# Designing a minibinder for an Anabaena AMP-binding enzyme domain

The target is an AMP-binding enzyme C-terminal domain-containing protein from an unclassified Anabaena, and the sequence used here may be just one domain of it.

Target sequence: MQLDHHSQVLVTSLNQSFAYQEIEVAIRSSLTVDDCVVIERQTEQGKPELVAYIVPSGLFAPEQLLSHLQTILPRELMPTVFVPISTIPLTDAI

The starting design, an 86-residue minibinder: SRERYERKIRRAALELNGLKLGKAIELAKQGTEEGKEEIRELMSRMKSYNQVFIRLAKKLGSERLVRELEDLNDEMVGKFEEALAQ

In silico complex, binder last:
């Protein structure tokens, strides 16, 4: 458990400092989103998937967000899961 | 509102262009042909994003934002060419 945590932090730091920031900026460019964070996780089969945690600016509007992102992001960068949340935890509080 | 969307588009364009340029500058320090090819790919992606944001600005009817994004794209292409020339 703890070894997986440290390994995930290293991998996300090396790979996410660029690709996930790009995805997060694209998401924040949507009128329907106030803030977001994108996290890579593995499916049961060990395949990577991207999950976007969304702070909606009003009602959660995943169809509008997806339509917006399809005009901006390359297909290979598209998150597969969108999860509404109330706020992004502060980095020093996590 | 239209102004809020314009602000989001402008901010996103600046941030995405900055991320791509920052990576390009780091790659240029390697002095390799592989690094230069990655810089060209980053520039191509950046230009694609700028074209999308220009289209959005046109749909909003914001001629000012269109000009700003076109100027940003031209400026950034120049900075990428400088990075490639190192």
């Amino acid at each position: 458990m703890q070894l997986d945590h440290h390994s995930q932090v290293l991998v996300t730091s090396l790979n996410q400092s660029f690709a996930y920031q790009e995805i997060e900026v694209a998401i924040r460019s949507s009128l329907t989103v106030d803030d977001c964070v994108v996290i890579e996780r593995q499916t049961e089969q060990g395949k990577p998937e991207l999950v976007a945690y969304i702070v909606p600016s009003g009602l959660f509007a995943p169809e509008q967000l997806l339509s917006h992102l399809q005009t901006i992001l390359p297909r290979e960068l598209m998150p597969t899961v969108f999860v509404p949340i109330s706020t992004i935890p502060l980095t020093d509080a996590i | 509102s239209r102004e809020r969307y314009e602000r989001k588009i402008r901010r996103a364009a600046l941030e995405l262009n900055g991320l791509k340029l920052g990576k390009a500058i780091e790659l240029a320090k390697q002095g390799t042909e592989e690094g230069k090819e990655e810089i060209r790919e980053l520039m191509s992606r950046m230009k694609s994003y700028n074209q999308v944001f220009i289209r959005l600005a046109k749909k909003l009817g914001s001629e000012r934002l269109v000009r700003e994004l076109e100027d940003l794209n031209d400026e950034m292409v120049g900075k990428f060419e400088e990075a490639l020339a190192q």

The site is mostly helical. One target helix presents F18, E22, V25, R28 and S29, mixing hydrophobic and polar side chains. L31 and D34 lie just beyond it, and another helix contributes H68 and I72. The binder meets this surface with its helices 1 and 2.

All structures and outcomes described here are computed by a model, so they are plausible predictions that no measurement has verified. Each candidate is made from the current lead, the best design so far, and compared with it.

## 1. R4F

In binder helix 1, R4 rests against target L31 and forms a salt bridge with target D34. Does R4F improve binding?

Prediction: No, it makes binding much worse. The model cannot place this candidate on the target with confidence. Phenylalanine cannot pair with an aspartate, so the missing charge is a likely cause.

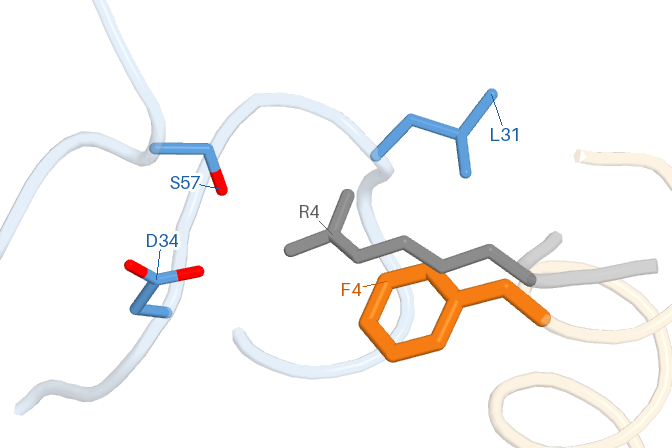
R4F near target L31, D34 and S57, with the old side chain in gray, the new one in orange and target residues in blue. In every panel, a dashed line is a polar contact in that particular model; the description keeps to bonds found in a majority of the models.

## 2. Y5V

Next door, binder Y5 lies against target L31 and H68 and hydrogen-bonds to the histidine. Is binding lower or higher after Y5V?

Prediction: Lower. Valine keeps the contact with L31 but loses H68 altogether. It is probably too short to span both residues, and it has no hydroxyl to offer.

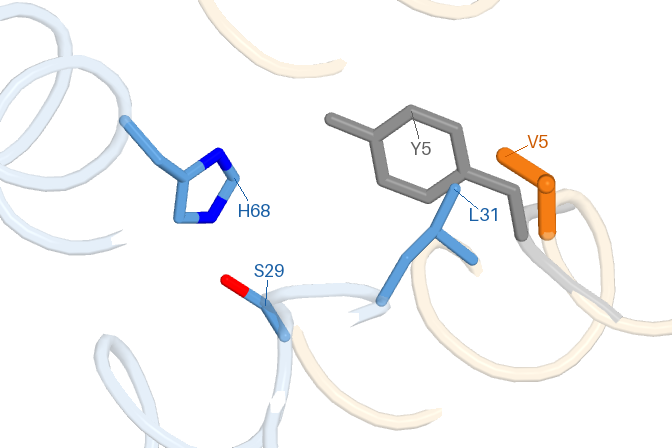
Y5V with target S29, L31 and H68.

## 3. L16F

Further along helix 1, binder L16 touches target E22 and V25. Does L16F compromise binding?

Prediction: Yes, severely. Phenylalanine keeps both neighbours and also reaches target A26, so the contacts alone do not explain the drop. The bulky, rigid ring may fit poorly against the target helix.

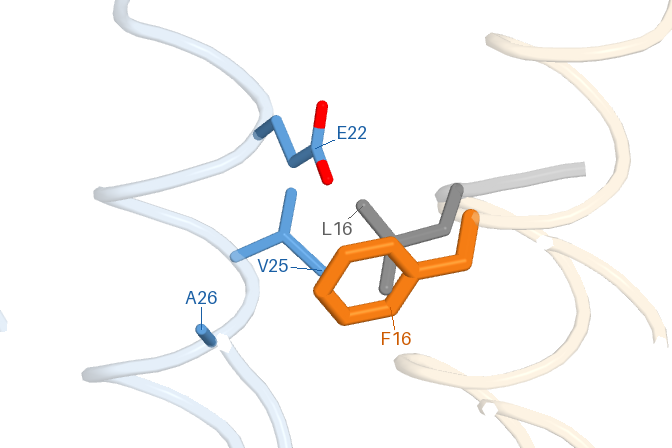
L16F with target E22, V25 and A26.

## 4. R45M

In binder helix 2, R45 makes salt bridges with target E22 and E76 and leans on P74. How would you categorise R45M: affinity-enhancing, affinity-reducing or affinity-neutral?

Prediction: Affinity-reducing. Methionine only grazes E22 and P74, and both salt bridges are gone. This acidic patch appears to favor a positive charge. The starting design remains the current lead.

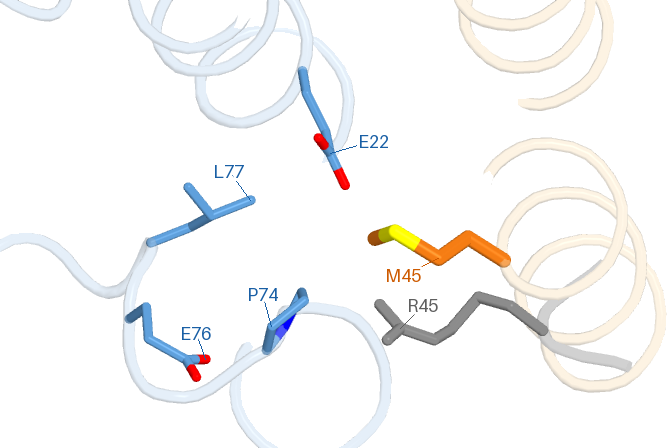
R45M with target E22, P74, E76 and L77.

## 5. E6I and F53Y

Binder E6, in helix 1, has no lasting contact with the target, while binder F53, in helix 2, touches target I72. Suppose a colleague thinks that E6I with F53Y binds more poorly than the current lead. Would you agree?

Prediction: No, it binds more strongly, and both mutations are carried forward. Binder I6 still has no stable partner. Y53 keeps I72 and now meets target S29, forming a hydrogen bond. That bond is a plausible reason for the gain, although neither mutation is tested alone.

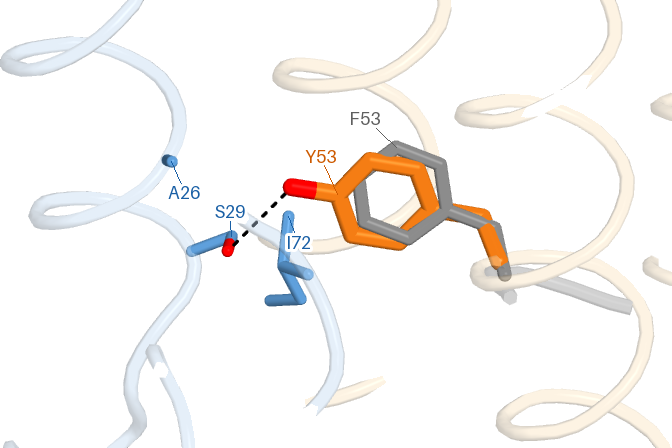
F53Y with target A26, S29 and I72.

## 6. Y5I and Y53F

Binder Y5 spans target L31 and H68, and binder Y53 spans target S29 and I72, with hydrogen bonds to H68 and S29 respectively. Does combining Y5I with Y53F improve binding?

Prediction: No, binding is far worse, and no reliable bound arrangement emerges. Both hydroxyls are removed, along with the ring at position 5. The result fits the earlier loss with Y5V, but the effects of the two mutations cannot be separated.

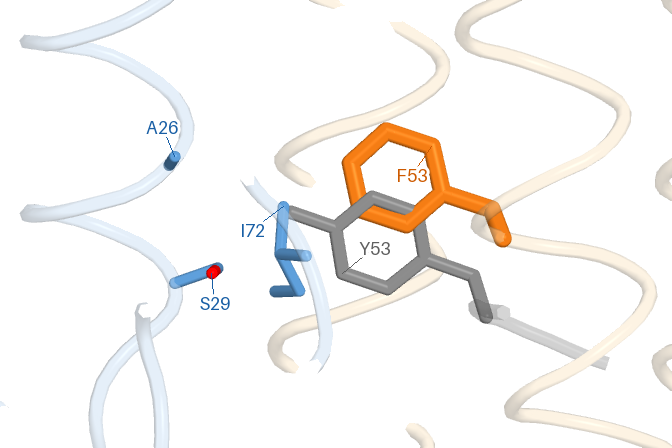
Y53F with target A26, S29 and I72.

## 7. L16I and V52I

Binder L16 sits against target E22 and V25, and binder V52, in helix 2, against target I72. Is binding lower or higher after L16I and V52I together?

Prediction: Higher, and this candidate becomes the current lead. I16 touches E22 but no longer V25, I52 stays on I72, and binder Y53 loses its contact and hydrogen bond with target S29. These contacts do not explain the gain. One or both isoleucines may simply have a better shape for the surface, and the S29 bond appears dispensable.

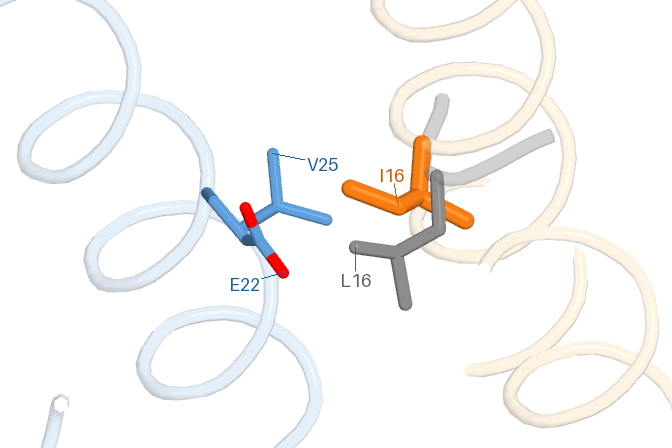
L16I with target E22 and V25.

## 8. Y49W

In binder helix 2, Y49 lies against target E22 and I72 and hydrogen-bonds to the glutamate. Tell me whether Y49W compromises binding.

Prediction: Yes, binding is badly compromised. Tryptophan touches target E22, A26 and L73 but gives up the hydrogen bond and I72. Elsewhere, binder I16 gains target V25, while binder A12, K20 and R45 lose target S29, F18 and P74 respectively. The larger ring probably shifts the interface as well as costing a polar link.

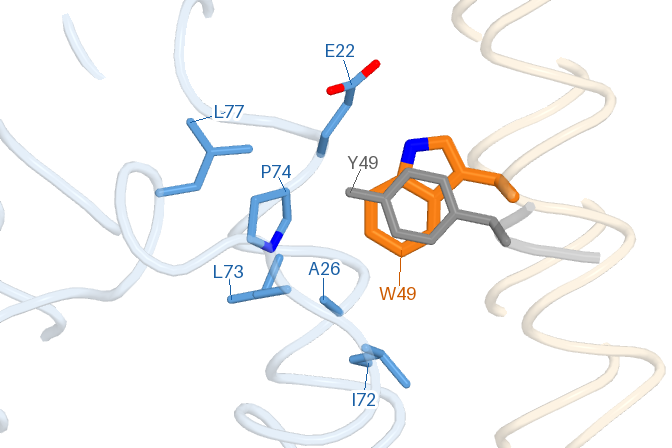
Y49W with target E22, A26, I72 and L73.

## 9. E15G

In binder helix 1, E15 rests on target V25 and forms a salt bridge with target R28. Is E15G affinity-enhancing, affinity-reducing or affinity-neutral?

Prediction: Strongly affinity-reducing. The model finds no convincing complex. Glycine has no side chain to cover V25 or pair with R28, and it tends to destabilise helices. Any of these effects could contribute.

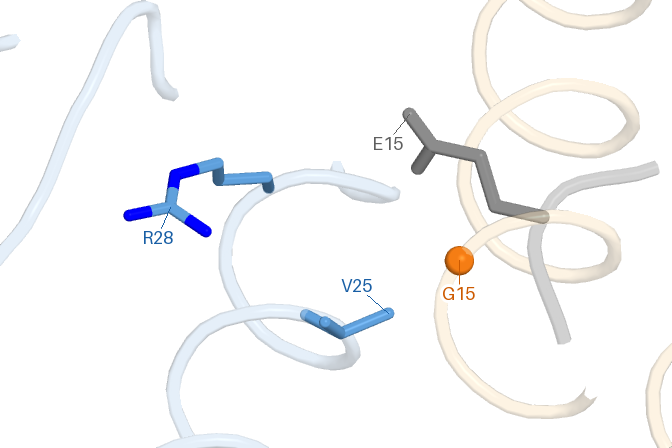
E15G with target V25 and R28.

## 10. S1Y and L42M

S1, in the loop at the binder's N-terminus, only brushes target L31, while binder L42, in helix 2, touches target F18. Our colleague expects S1Y with L42M to bind more poorly than the current lead. What is your opinion?

Prediction: The model agrees with our colleague, by a wide margin. It leaves the binder's placement uncertain, so there are no new contacts to interpret. A bulky terminal residue or a more flexible side chain beside F18 might be responsible, but the cause is unresolved.

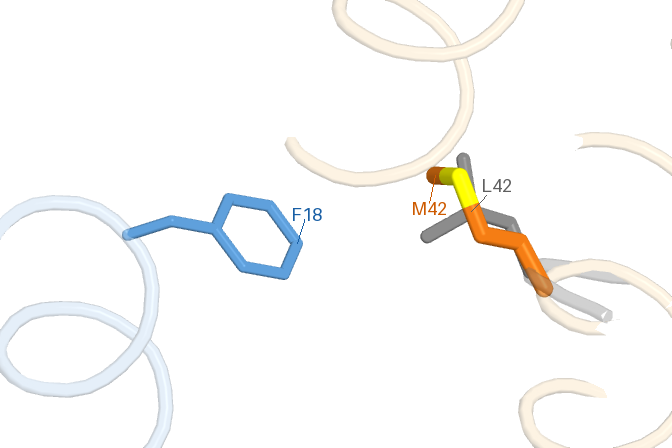
L42M beside target F18, with the candidate superimposed on the earlier design's pose.

## 11. I16L and Y49L

Binder I16 and Y49 both touch target E22, and Y49 also hydrogen-bonds to it and reaches target I72. Does I16L with Y49L improve binding?

Prediction: No, it makes binding much worse, with no dependable placement on the target. Leucine at position 49 has neither a ring nor a hydroxyl, which may matter here. However, I16L also undoes part of an earlier favorable pair, so either mutation could contribute.

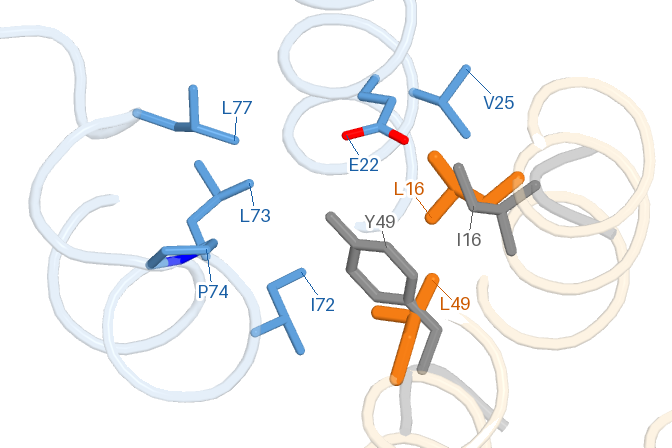
Y49L and I16L with target E22, V25, I72 and nearby residues.

## 12. K20H

In binder helix 1, K20 lies against target F18 and makes a salt bridge with target E22. Is binding lower or higher after K20H?

Prediction: Higher, so K20H joins the current lead. Histidine keeps F18 without the salt bridge. Binder I16, L19 and E38 gain contacts with target V25, E22 and S13 respectively, while binder L42 loses target F18 and binder R45 loses target P74.

A compact, polar ring may suit the space beside F18 and let neighbouring residues settle closer. The lysine's charge may be expendable because binder R45 also pairs with E22.

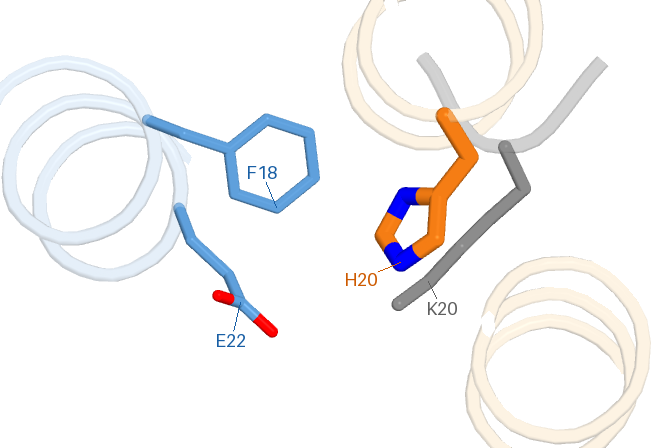
K20H with target F18 and E22.

## 13. I16L and H20F

Binder I16 now touches target E22 and V25, and binder H20 touches target F18. Does I16L with H20F compromise binding?

Prediction: Yes, binding is weaker. L16 makes only glancing contact with E22 and V25, while F20 meets both F18 and E22. Binder L42 regains F18, but binder E38 and Y53 lose target S13 and I72 respectively. A looser fit at position 16 could be responsible, as could a nonpolar ring beside the charged E22.

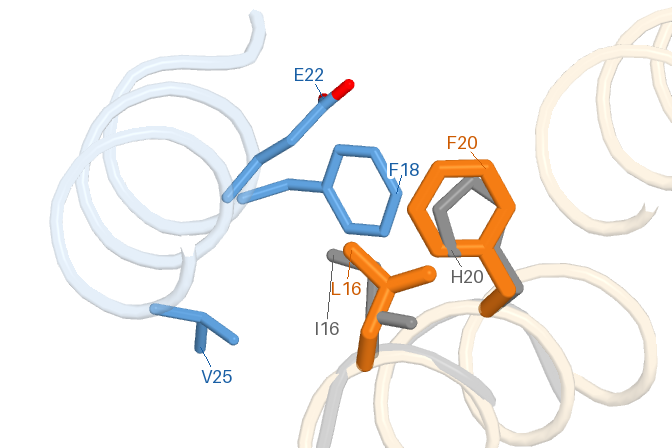
H20F and I16L with target F18, E22 and V25.

## 14. K8R

In binder helix 1, K8 hydrogen-bonds to the backbone of target R28, S30 and V33 and nestles against S29, S30 and L31. Would you call K8R affinity-enhancing, affinity-reducing or affinity-neutral?

Prediction: Affinity-reducing. Arginine keeps the backbone bonds to S30 and V33, loses the one to R28 and forms a salt bridge with target D34. Binder R4 loses its own bridge to D34, along with its hydrogen bonds to target S57 and the L31 backbone. The two arginines seem to compete, and new contacts from binder H20 to target E22 and binder L42 to target F18 apparently do not compensate.

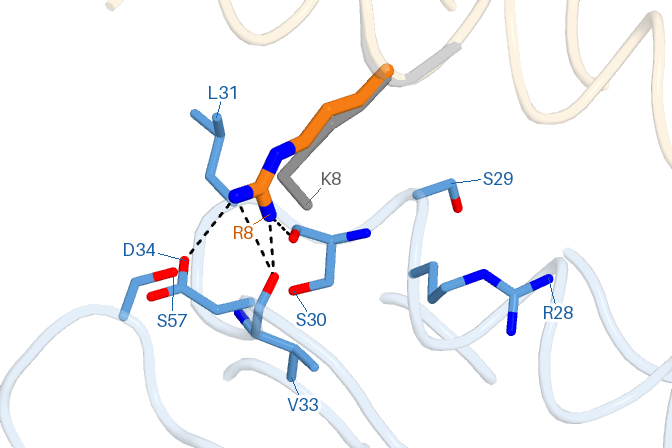
K8R with target R28, S30, V33, D34 and nearby residues.

## 15. I52T

In binder helix 2, I52 touches target I72. Our colleague suspects that the I52T candidate binds more poorly than the current lead. Is that so?

Prediction: No, binding is comparable, and the current lead keeps I52. Threonine still reaches I72. Binder H20 gains target E22 and binder L42 gains target F18, while binder E38 loses target S13. Threonine branches close to the backbone, as valine and isoleucine do, which may be enough to preserve the fit.

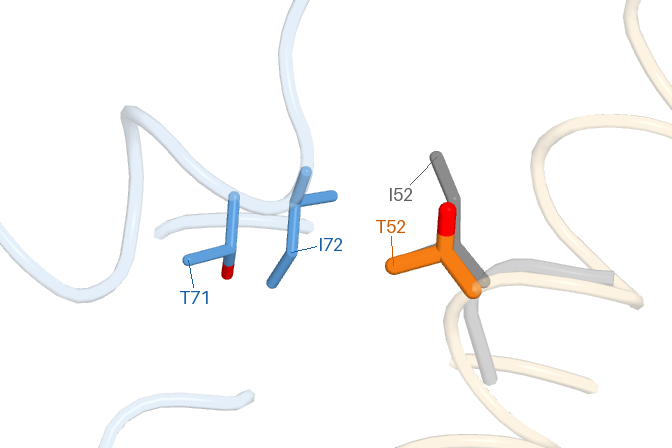
I52T with target T71 and I72.

## 16. Y49N

We return to binder Y49, which hydrogen-bonds to target E22 and lies against both E22 and I72. Does Y49N improve binding?

Prediction: No, binding is far worse. Asparagine retains the hydrogen bond but loses the close packing against both residues. Binder L19 and E38 also lose target E22 and S13 respectively. Taken with Y49W, this suggests that neither a hydrogen bond nor an aromatic ring is sufficient, and that tyrosine supplies both at a suitable size.

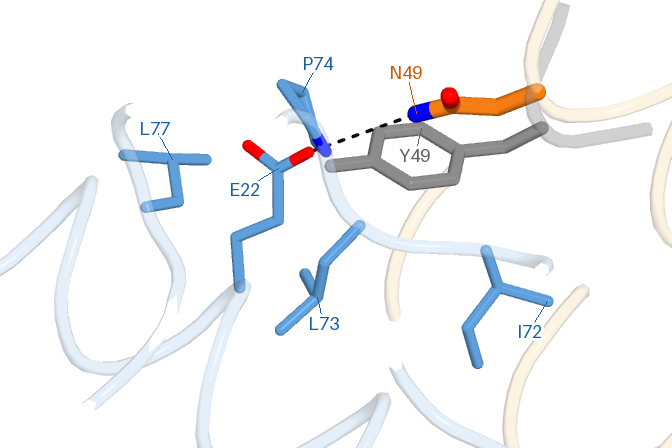
Y49N with target E22, I72, L73, P74 and L77.

## 17. Y5F and E15R

Binder Y5 touches target L31 and hydrogen-bonds to target H68, while binder E15 touches target V25 and pairs with target R28. Is binding lower or higher after Y5F and E15R together?

Prediction: Much lower, and the model settles on no trustworthy complex. E15R puts a positive charge opposite R28, where repulsion is likely, and Y5F removes a hydrogen-bonding hydroxyl. We cannot tell how much each costs.

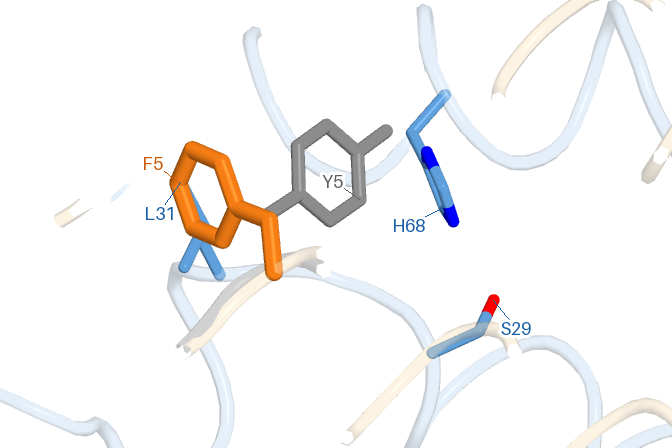
Y5F with target S29, L31 and H68, with the candidate superimposed on the earlier design's pose.

## The resulting design

The best design overall carries E6I, L16I, K20H, V52I and F53Y. It is predicted to bind far better than the starting design, and its interface is modelled with confidence.

Final sequence: SRERYIRKIRRAALEINGLHLGKAIELAKQGTEEGKEEIRELMSRMKSYNQIYIRLAKKLGSERLVRELEDLNDEMVGKFEEALAQ

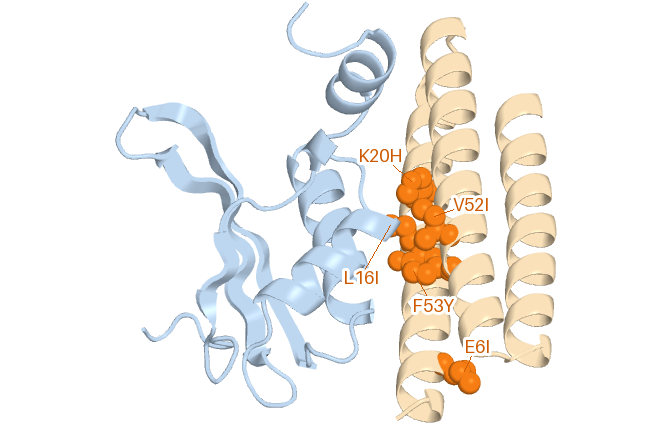
The whole final complex, with the target in pale blue, the binder in pale orange and the side chains that differ from the start as orange spheres.

## What does this target want from a binder?

Along binder helix 1, the predictions favor side chains matched to the target's polar groups. Binder R4 pairs with target D34, Y5 reaches target L31 and H68, K8 bonds to the target backbone, and E15 pairs with target R28.

Around target F18 and E22, they favor a positive charge at binder position 45, tyrosine at 49 and histidine over lysine at 20. Isoleucine at 16 and tyrosine at 53 belong to improved candidates, though each arrives with a second mutation. Binder positions 52 and 53 cover target I72, and 52 accepts threonine about as well as isoleucine.

The predictions argue against removing the charged side chains at binder positions 4, 15 and 45, shrinking the tyrosines at 5 and 49, or placing arginine at 8. They also disfavor phenylalanine at 16 and tryptophan at 49, where a larger side chain reaches new target residues yet is expected to bind much more weakly.